A nanobody against adenylate kinase from Candidatus Thorarchaeota

Target, adenylate kinase from Candidatus Thorarchaeota (possibly one domain of it): MTESRNVVIVTGIPGVGKTTVINTAVEQVKEKLGETVLVLNIGTEMFEVASKAGHVKDRDELRKLPTSIQREVQKKAGAAIAKKAERGKTIVDTHTLIQTNNGFLIGLPEWVVTAINPKTVVLVEADSEKIASRRTGDETRIRDAQAIADIQIHQEMCRAAAVAIGTITGATVRIIKNREGLVEEAASELAATLME
Starting nanobody, with each chain numbered sequentially as shown: QVQLQESGGGLVQAGGSLRLSCAASGSIGNFLALGWYRQAPGKQRELVAHSSLSGNTSYADSVKGRFTISRDNAKNTVYLQMNSLKPEDTAVYYCNARLAEGDDDIKAYWGQGTQVTVSS

Backbone model:
Amino acid sequence: MTESRNVVIVTGIPGVGKTTVINTAVEQVKEKLGETVLVLNIGTEMFEVASKAGHVKDRDELRKLPTSIQREVQKKAGAAIAKKAERGKTIVDTHTLIQTNNGFLIGLPEWVVTAINPKTVVLVEADSEKIASRRTGDETRIRDAQAIADIQIHQEMCRAAAVAIGTITGATVRIIKNREGLVEEAASELAATLME
Amino acid sequence: QVQLQESGGGLVQAGGSLRLSCAASGSIGNFLALGWYRQAPGKQRELVAHSSLSGNTSYADSVKGRFTISRDNAKNTVYLQMNSLKPEDTAVYYCNARLAEGDDDIKAYWGQGTQVTVSS
């Protein structure tokens, strides 16, 4: 086996600033090594697989598919990601848990993470009060303690999901804190992970 | 893209009530936040009421106990019930929605506003 585990999964709940951290880290790797980091999204790969097979016309239809077809599409998407990652450093940008009114949906089940075979799972976190402010708009003067508490629980659940991926795949789990005004530092941590 | 349309504004006497509606159209994802804002002449726009993804609500101190935000998920509509209205509640009221677009982006959508005028 070539030790070609090129995949870093990057996850985080809405409002942590994950996209900015990823984009900044990709630029840092390109500046330091001249390498282009491939950024993939599992939802996009699932849509490509399902669309090619004639199951869907748009992304919204993915969640309406029968469970057996969803699992097949997920496995094929994971395999496609793993194949694309043979070419070099790869980020899989996705959610481990999706919050709904009825609980958390699992975004990365066992058959997906096994197919991807990541070397590292990076969980991007931010201060729960800052996430709440981003979700409601920074101009508000209303502090919603329950929303902040719900966000804390969501981040804690995502830690549990990341650890589960580590247990299943052997991937290292790393938490990167995206502190206000310090995105370059968070990006440097992710870039270091990609260059390891 | 989400479009928001407010209705229900108008002229009302102090002590009266109005119910504002905000209908969402277009593609609707998971709303991270829904809210009502208002802007009185010569003042900055202020948040009046907020409803989170999980349904938790909060209110500005000036309207607490008098205003109630609620939603009808079947109709994709959020409401503001305004009771015991005061002349200082006179303002243009705006509906606001915040959604996650992409994995991390939060995008805000605004309605065009509806005038509420409270006479003494």
Every structure and every verdict on binding below is computed from predictions; nothing here has been measured.

Problem 1. The first candidate carries L53->R + S54->F + S58->A + R98->K. In the starting design, L53 (CDR2) rests against the target's Q99, and S54 (CDR2) hydrogen-bonds to the target's D150. S58 (CDR2) only grazes I142 and D144. R98 (CDR3) hydrogen-bonds to the backbone of T136, lies against T136 and G137, and forms a salt bridge with E139. Statement: these mutations would impair recognition of the target. True?
Solution. True; recognition is predicted to be impaired, and the starting design stays the best so far. The model settles on no dependable placement for this candidate, so its new contacts can't be read. One plausible cost is at position 54, where phenylalanine can't replace serine's hydrogen bond, but with four mutations together none can be singled out.

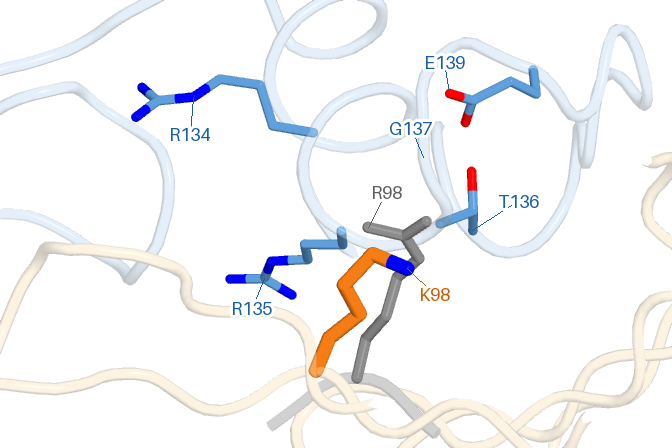
Close-up of R98->K, with the old side chain gray, the new one orange and the target's R134, R135, T136, G137 and E139 blue. Each close-up shows one of several predicted models, with close polar atoms joined by dashes; a bond that most other predictions lack is treated as absent in the text.

Problem 2. R98->I changes the same CDR3 arginine alone. As before, R98 holds the backbone of the target's T136, touches T136 and G137, and pairs with E139. Should R98->I go into the affinity-maturation round?
Solution. No; it is predicted to undermine binding, and the best design so far is unchanged. The predicted pose is too uncertain to show what I98 touches. The likely reason is that isoleucine has neither the charge to pair with E139 nor a polar group to hydrogen-bond to T136.

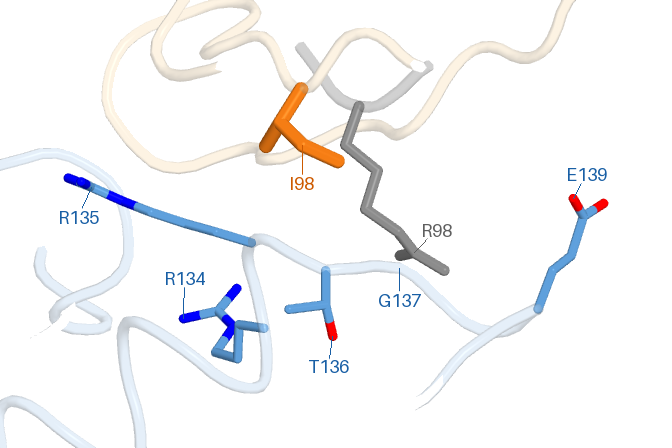
Close-up of R98->I with the target's R134, R135, T136, G137 and E139.

Problem 3. I106->S acts near the end of CDR3, where I106 lies against two target arginines, R134 and R135. Would it be possible for you to tell me how binding shifts, if at all, with the I106->S variant of this binder?
Solution. It is predicted to shift downward, so I106 stays. No trustworthy pose emerges, and the contacts of S106 remain unknown. Serine is smaller and more polar than isoleucine, so it probably covers less of the arginines' side chains.

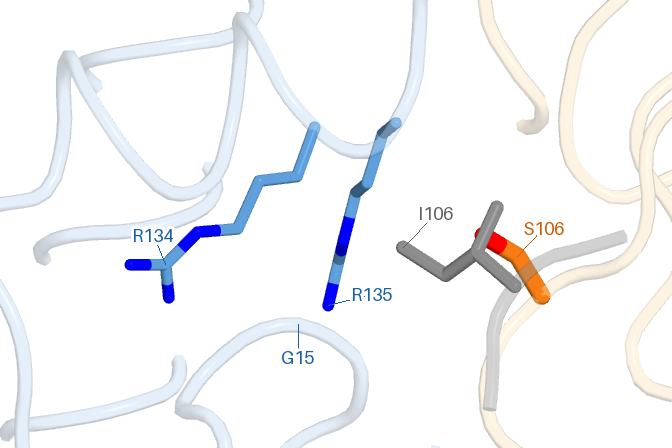
Close-up of I106->S, the variant laid onto the earlier design's pose, with the target's G15, R134 and R135.

Problem 4. I106->E puts an acid where I106 rests on the target's R134 and R135. Statement: I106->E would impair recognition of the target. True?
Solution. True, by prediction; recognition is impaired, and I106 is kept. Opposite charges might be expected to attract here, yet the model can't place this candidate reliably, so no salt bridge can be claimed. Perhaps the greasy contact of isoleucine matters more at this spot than an added charge.

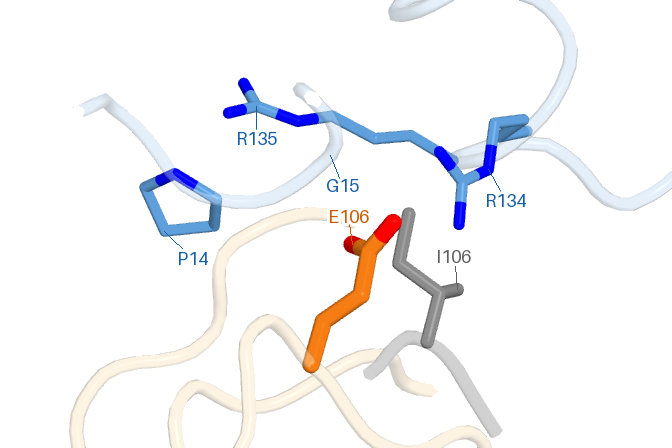
Close-up of I106->E with the target's P14, G15, R134 and R135.

Problem 5. This candidate combines S58->G + R98->L + L99->D + D103->N. S58 just brushes the target's I142 and D144, while R98 makes the T136, G137 and E139 contacts already described. L99 (CDR3) has no steady target contact. D103 (CDR3) hydrogen-bonds to N41 and H95 and lies against H95, but sits close to D93, which carries the same negative charge. Should the set go into the affinity-maturation round?
Solution. No; the set is predicted to undermine binding, and nothing is carried forward. The new contacts can't be read with any confidence. Leucine at 98 lacks arginine's charge and polar groups, which may contribute, but the mutations are not separated, so D103->N can't be judged from this result.

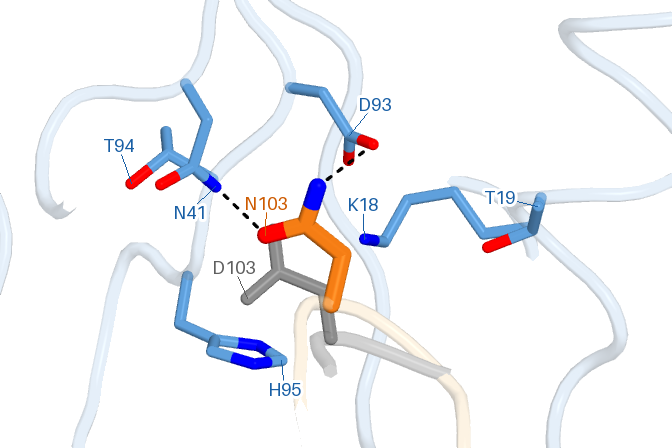
Close-up of D103->N with the target's K18, T19, N41, D93, T94 and H95.

Problem 6. I106->Y swaps the isoleucine beside the target's R134 and R135 for a large aromatic residue. Would it be possible for you to tell me how binding shifts, if at all, with this variant of the binder?
Solution. A downward shift is predicted, and I106 remains. The position of Y106 is not reliably resolved. An aromatic ring can sit well against arginine in general, so its failure here may reflect tyrosine's greater bulk or its polar hydroxyl.

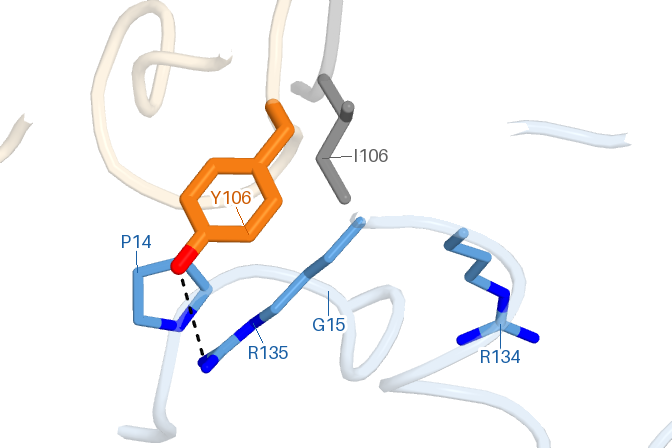
Close-up of I106->Y with the target's P14, G15, R134 and R135.

Problem 7. I106->T keeps a branched side chain next to the target's R134 and R135 but exchanges part of isoleucine's hydrocarbon for a hydroxyl. Statement: I106->T would impair recognition of the target. True?
Solution. True, as far as the prediction goes; recognition is impaired, and I106 stays in the best design so far. Again there is no reliable view of the new contacts. Serine, glutamate, tyrosine and threonine all bring in a polar or charged group, so a purely greasy side chain seems to suit this place.

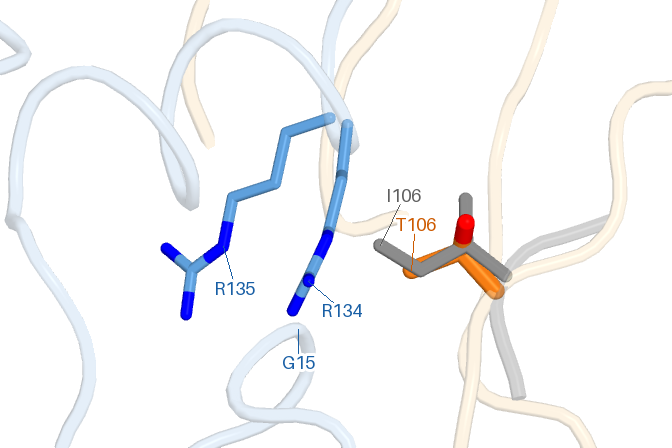
Close-up of I106->T with the target's G15, R134 and R135.

Problem 8. N56->S shortens a polar CDR2 side chain. N56 lies against the target's Q146 and hydrogen-bonds to D150. Should N56->S go into the affinity-maturation round?
Solution. Yes; it is predicted to boost binding, and S56 is carried forward in the new best design so far. S56 still touches Q146 but now hydrogen-bonds to D144 instead of D150. Nearby, S54 gains contact with D150, and D103 with D93. The smaller serine probably fits closely while keeping a hydroxyl for an acidic partner.

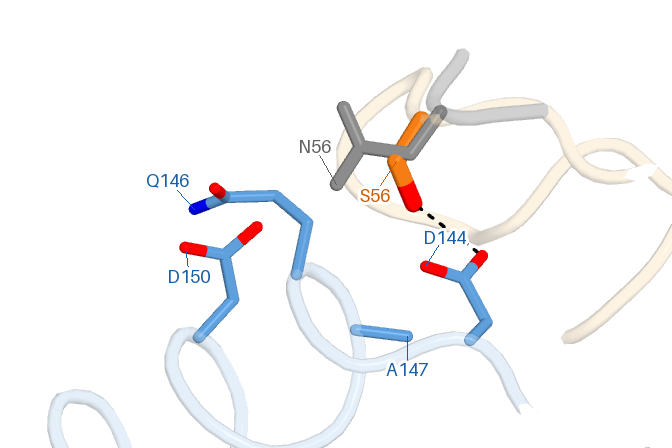
Close-up of N56->S with the target's D144, Q146, A147 and D150.

Problem 9. L32->Y, in CDR1, replaces a leucine that rests against the target's P14 and R135. Would it be possible for you to tell me how binding shifts, if at all, with this variant of the binder?
Solution. It is predicted to shift downward, so L32 is kept. Y32 still reaches P14 and R135, and I106 picks up P14 and G15. However, L47 loses I142, H50 loses D144 and S54 loses D150. The bulkier tyrosine may hold its own place at the expense of contacts elsewhere.

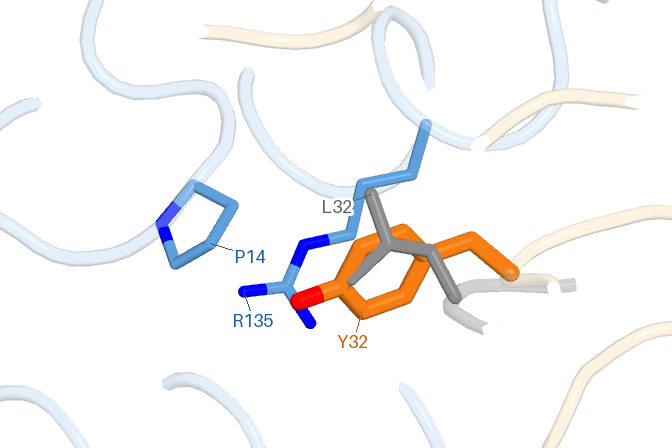
Close-up of L32->Y with the target's P14 and R135.

Problem 10. G29->D adds a negative charge in CDR1, at a glycine with no steady target contact. Statement: G29->D would impair recognition of the target. True?
Solution. Not true; recognition is predicted to improve, and D29 joins S56 in the best design so far. The contacts don't explain why: D29 comes only marginally near the target's N101, while D104 gives up a hydrogen bond to the backbone of V16.

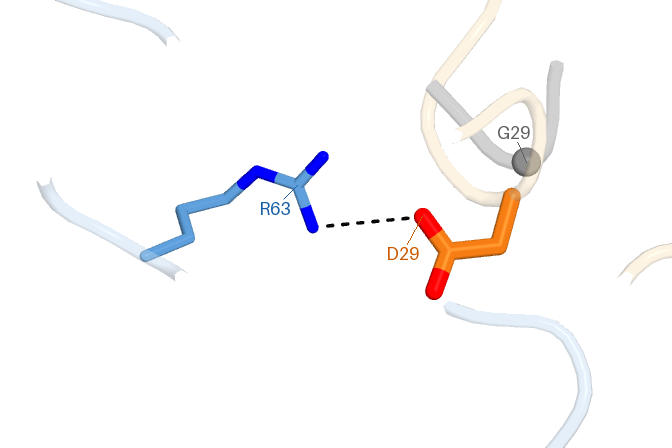
Close-up of G29->D with the target's R63.

Problem 11. S52->T adds one methyl group in CDR2, where S52 has only slight contact with the target's D144 and A147. Should S52->T go into the affinity-maturation round?
Solution. No; alone, it is predicted to undermine binding, and S52 stays. T52 has the same slight contacts. Y37 gains a hydrogen bond to the backbone of T136, S58 gains one to D144, and the backbone of D103 gains one to H95, while D104 loses touch with G15. On balance, these changes don't account for the poorer result.

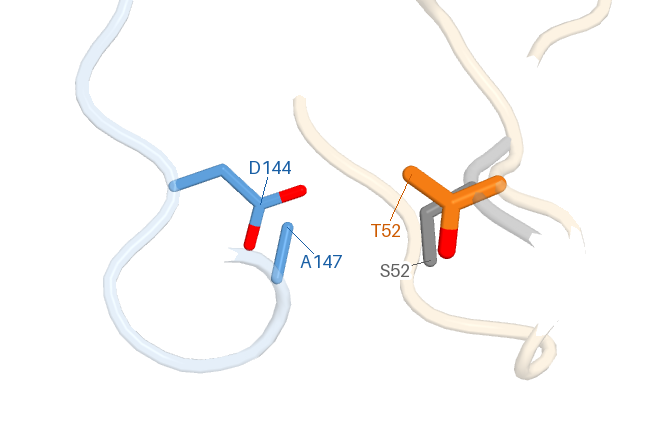
Close-up of S52->T with the target's D144 and A147.

Problem 12. This candidate carries L32->Y + Y59->L + R98->Q + G102->S. L32 touches the target's P14 and R135, Y59 (CDR2) only skims I142, and R98 touches T136 and hydrogen-bonds to its backbone. G102 (CDR3) has no steady contact. Would it be possible for you to tell me how binding shifts, if at all, with this variant?
Solution. A large downward shift is predicted, and none of the four is kept. The whole pose moves. Y32 keeps R135 but loses P14; Q98 touches R135 and T136 without the backbone hydrogen bond; L59 and S102 have no steady contact. L47 drops D138 and I142 for D144, and H50 loses T136, although D104 gains a salt bridge with K18. Losing arginine's charge at 98 may contribute, but the set doesn't isolate it.

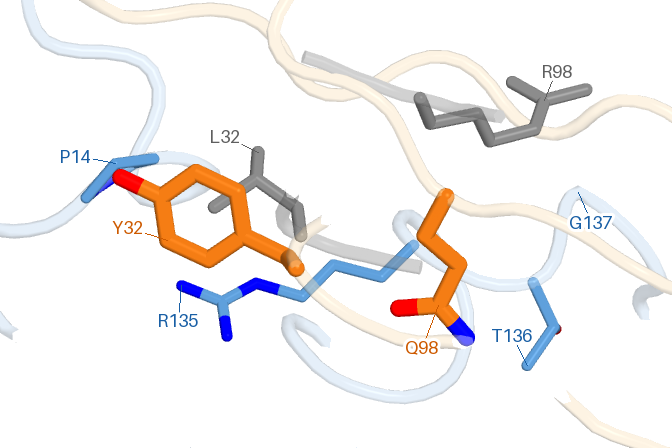
Close-up of L32->Y and R98->Q with the target's P14, R135, T136 and G137.

Problem 13. A33->V enlarges a small CDR1 side chain that rests against the target's T136. Statement: A33->V would impair recognition of the target. True?
Solution. Not true; recognition is predicted to stay about steady, and the best design so far keeps A33. V33 touches R135 as well as T136, as its larger greasy side chain might allow. N101 also gains hydrogen bonds from the backbone of L53 and from N73. These extra contacts bring no clear predicted benefit.

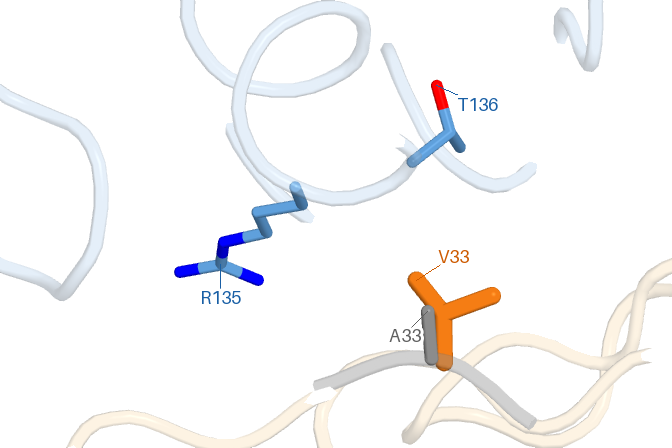
Close-up of A33->V with the target's R135 and T136.

Problem 14. This candidate joins A33->V + S52->T + S58->G + D103->G. A33 touches the target's T136, S52 skims D144 and A147, and S58 lies against D144. D103 lies against D93, a residue of like charge. Should the set go into the affinity-maturation round?
Solution. Yes; together the four are predicted to boost binding, and all are carried forward. V33 reaches R135 and T136, T52 keeps its slight contacts, G58 only skims D144, and G103 has a faint contact with H95. Removing the negative charge near D93 may ease a repulsion, but the gain belongs to the set, not to any one mutation.

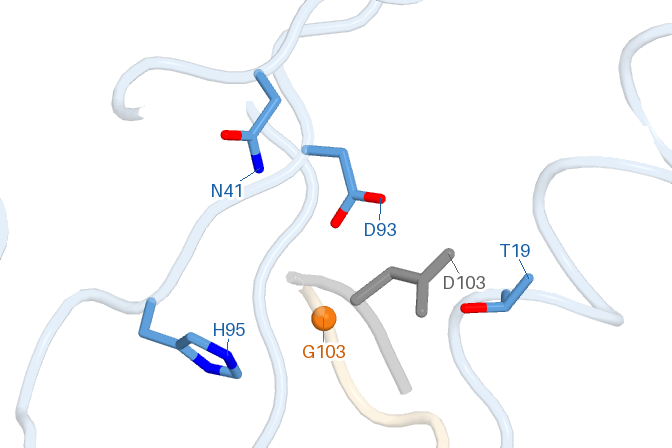
Close-up of D103->G with the target's T19, N41, D93 and H95.

Problem 15. S56->D adds an acid in CDR2, where S56 hydrogen-bonds to the target's D144 and touches Q146 and A147. Would it be possible for you to tell me how binding shifts, if at all, with this variant of the binder?
Solution. It is predicted to shift sharply downward, so S56 stays. D56 still touches Q146 but now sits near D144 with the same negative charge, a likely source of repulsion. L47 loses D138 and H50 loses D144. A new salt bridge between D29 and R63, and a contact between I106 and P14, don't make up for it.

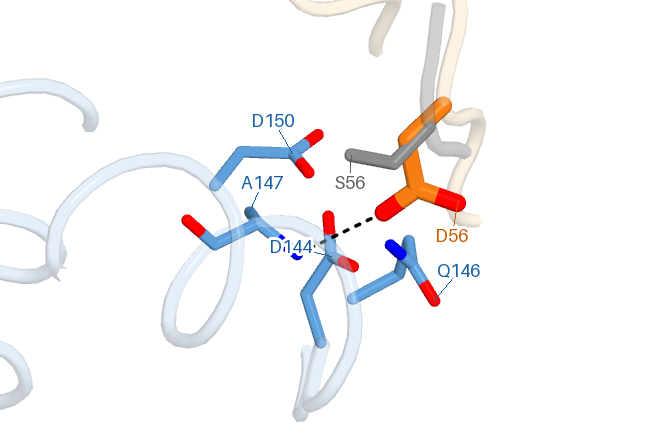
Close-up of S56->D with the target's D144, Q146, A147 and D150.

Problem 16. This candidate carries V33->A + T52->S + G103->D + D105->Q. V33 touches the target's R135 and T136, T52 skims D144 and A147, G103 barely meets H95, and D105 (CDR3) barely meets T19. Statement: these mutations would impair recognition of the target. True?
Solution. True, according to the prediction; recognition is impaired, and the best design so far is unchanged. A33 keeps only T136, S52 is as marginal as T52, and Q105 has no steady contact. D103 gains a salt bridge with K18 and touches H95, but returns close to D93. That like charge may offset the gain, though the four mutations can't be separated.

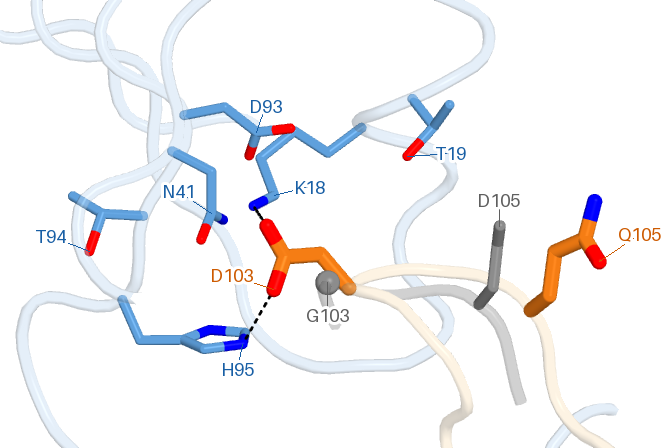
Close-up of G103->D and D105->Q with the target's K18, T19, N41, D93, T94 and H95.

The overall best is therefore the candidate from Problem 14, which carries G29->D + A33->V + S52->T + N56->S + S58->G + D103->G relative to the start. It is predicted to bind far better than the starting design, with moderate confidence in its modelled interface.
Final nanobody: QVQLQESGGGLVQAGGSLRLSCAASGSIDNFLVLGWYRQAPGKQRELVAHSTLSGSTGYADSVKGRFTISRDNAKNTVYLQMNSLKPEDTAVYYCNARLAEGGDDIKAYWGQGTQVTVSS

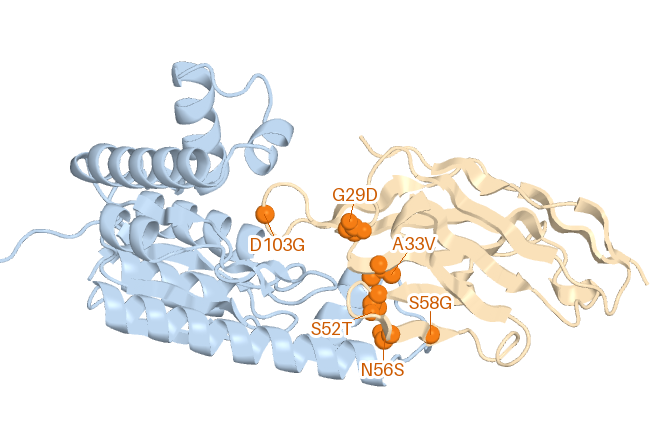
The whole final complex, with the target pale blue, the binder pale orange and the side chains that differ from the start shown as orange spheres.

What does this target want from a binder? The predictions favor greasy side chains at 32 and 106, facing the target's P14 and R135: leucine beats tyrosine at 32, and isoleucine beats all four replacements tried at 106. They favor arginine at 98, which holds the backbone of T136. Isoleucine there fares worse on its own, while lysine, leucine and glutamine fail only in company. At 56, near D144 and Q146, a small, uncharged, polar serine is favored over asparagine, and aspartate is strongly disfavored. In the final model, S54 and H50 also hydrogen-bond to D150 and D144, and D104 to the backbone of G17 and K18; H50 and D104 were never varied, so their importance is only inferred.

Other lessons are looser. Aspartate at 29 helps for no visible reason. Valine at 33 is neutral alone, and threonine at 52 is unfavorable alone, yet both belong to a favorable set with glycine at 58 and 103. Above all, the predictions advise against adding negative charge beside D144, and more tentatively against keeping it beside D93.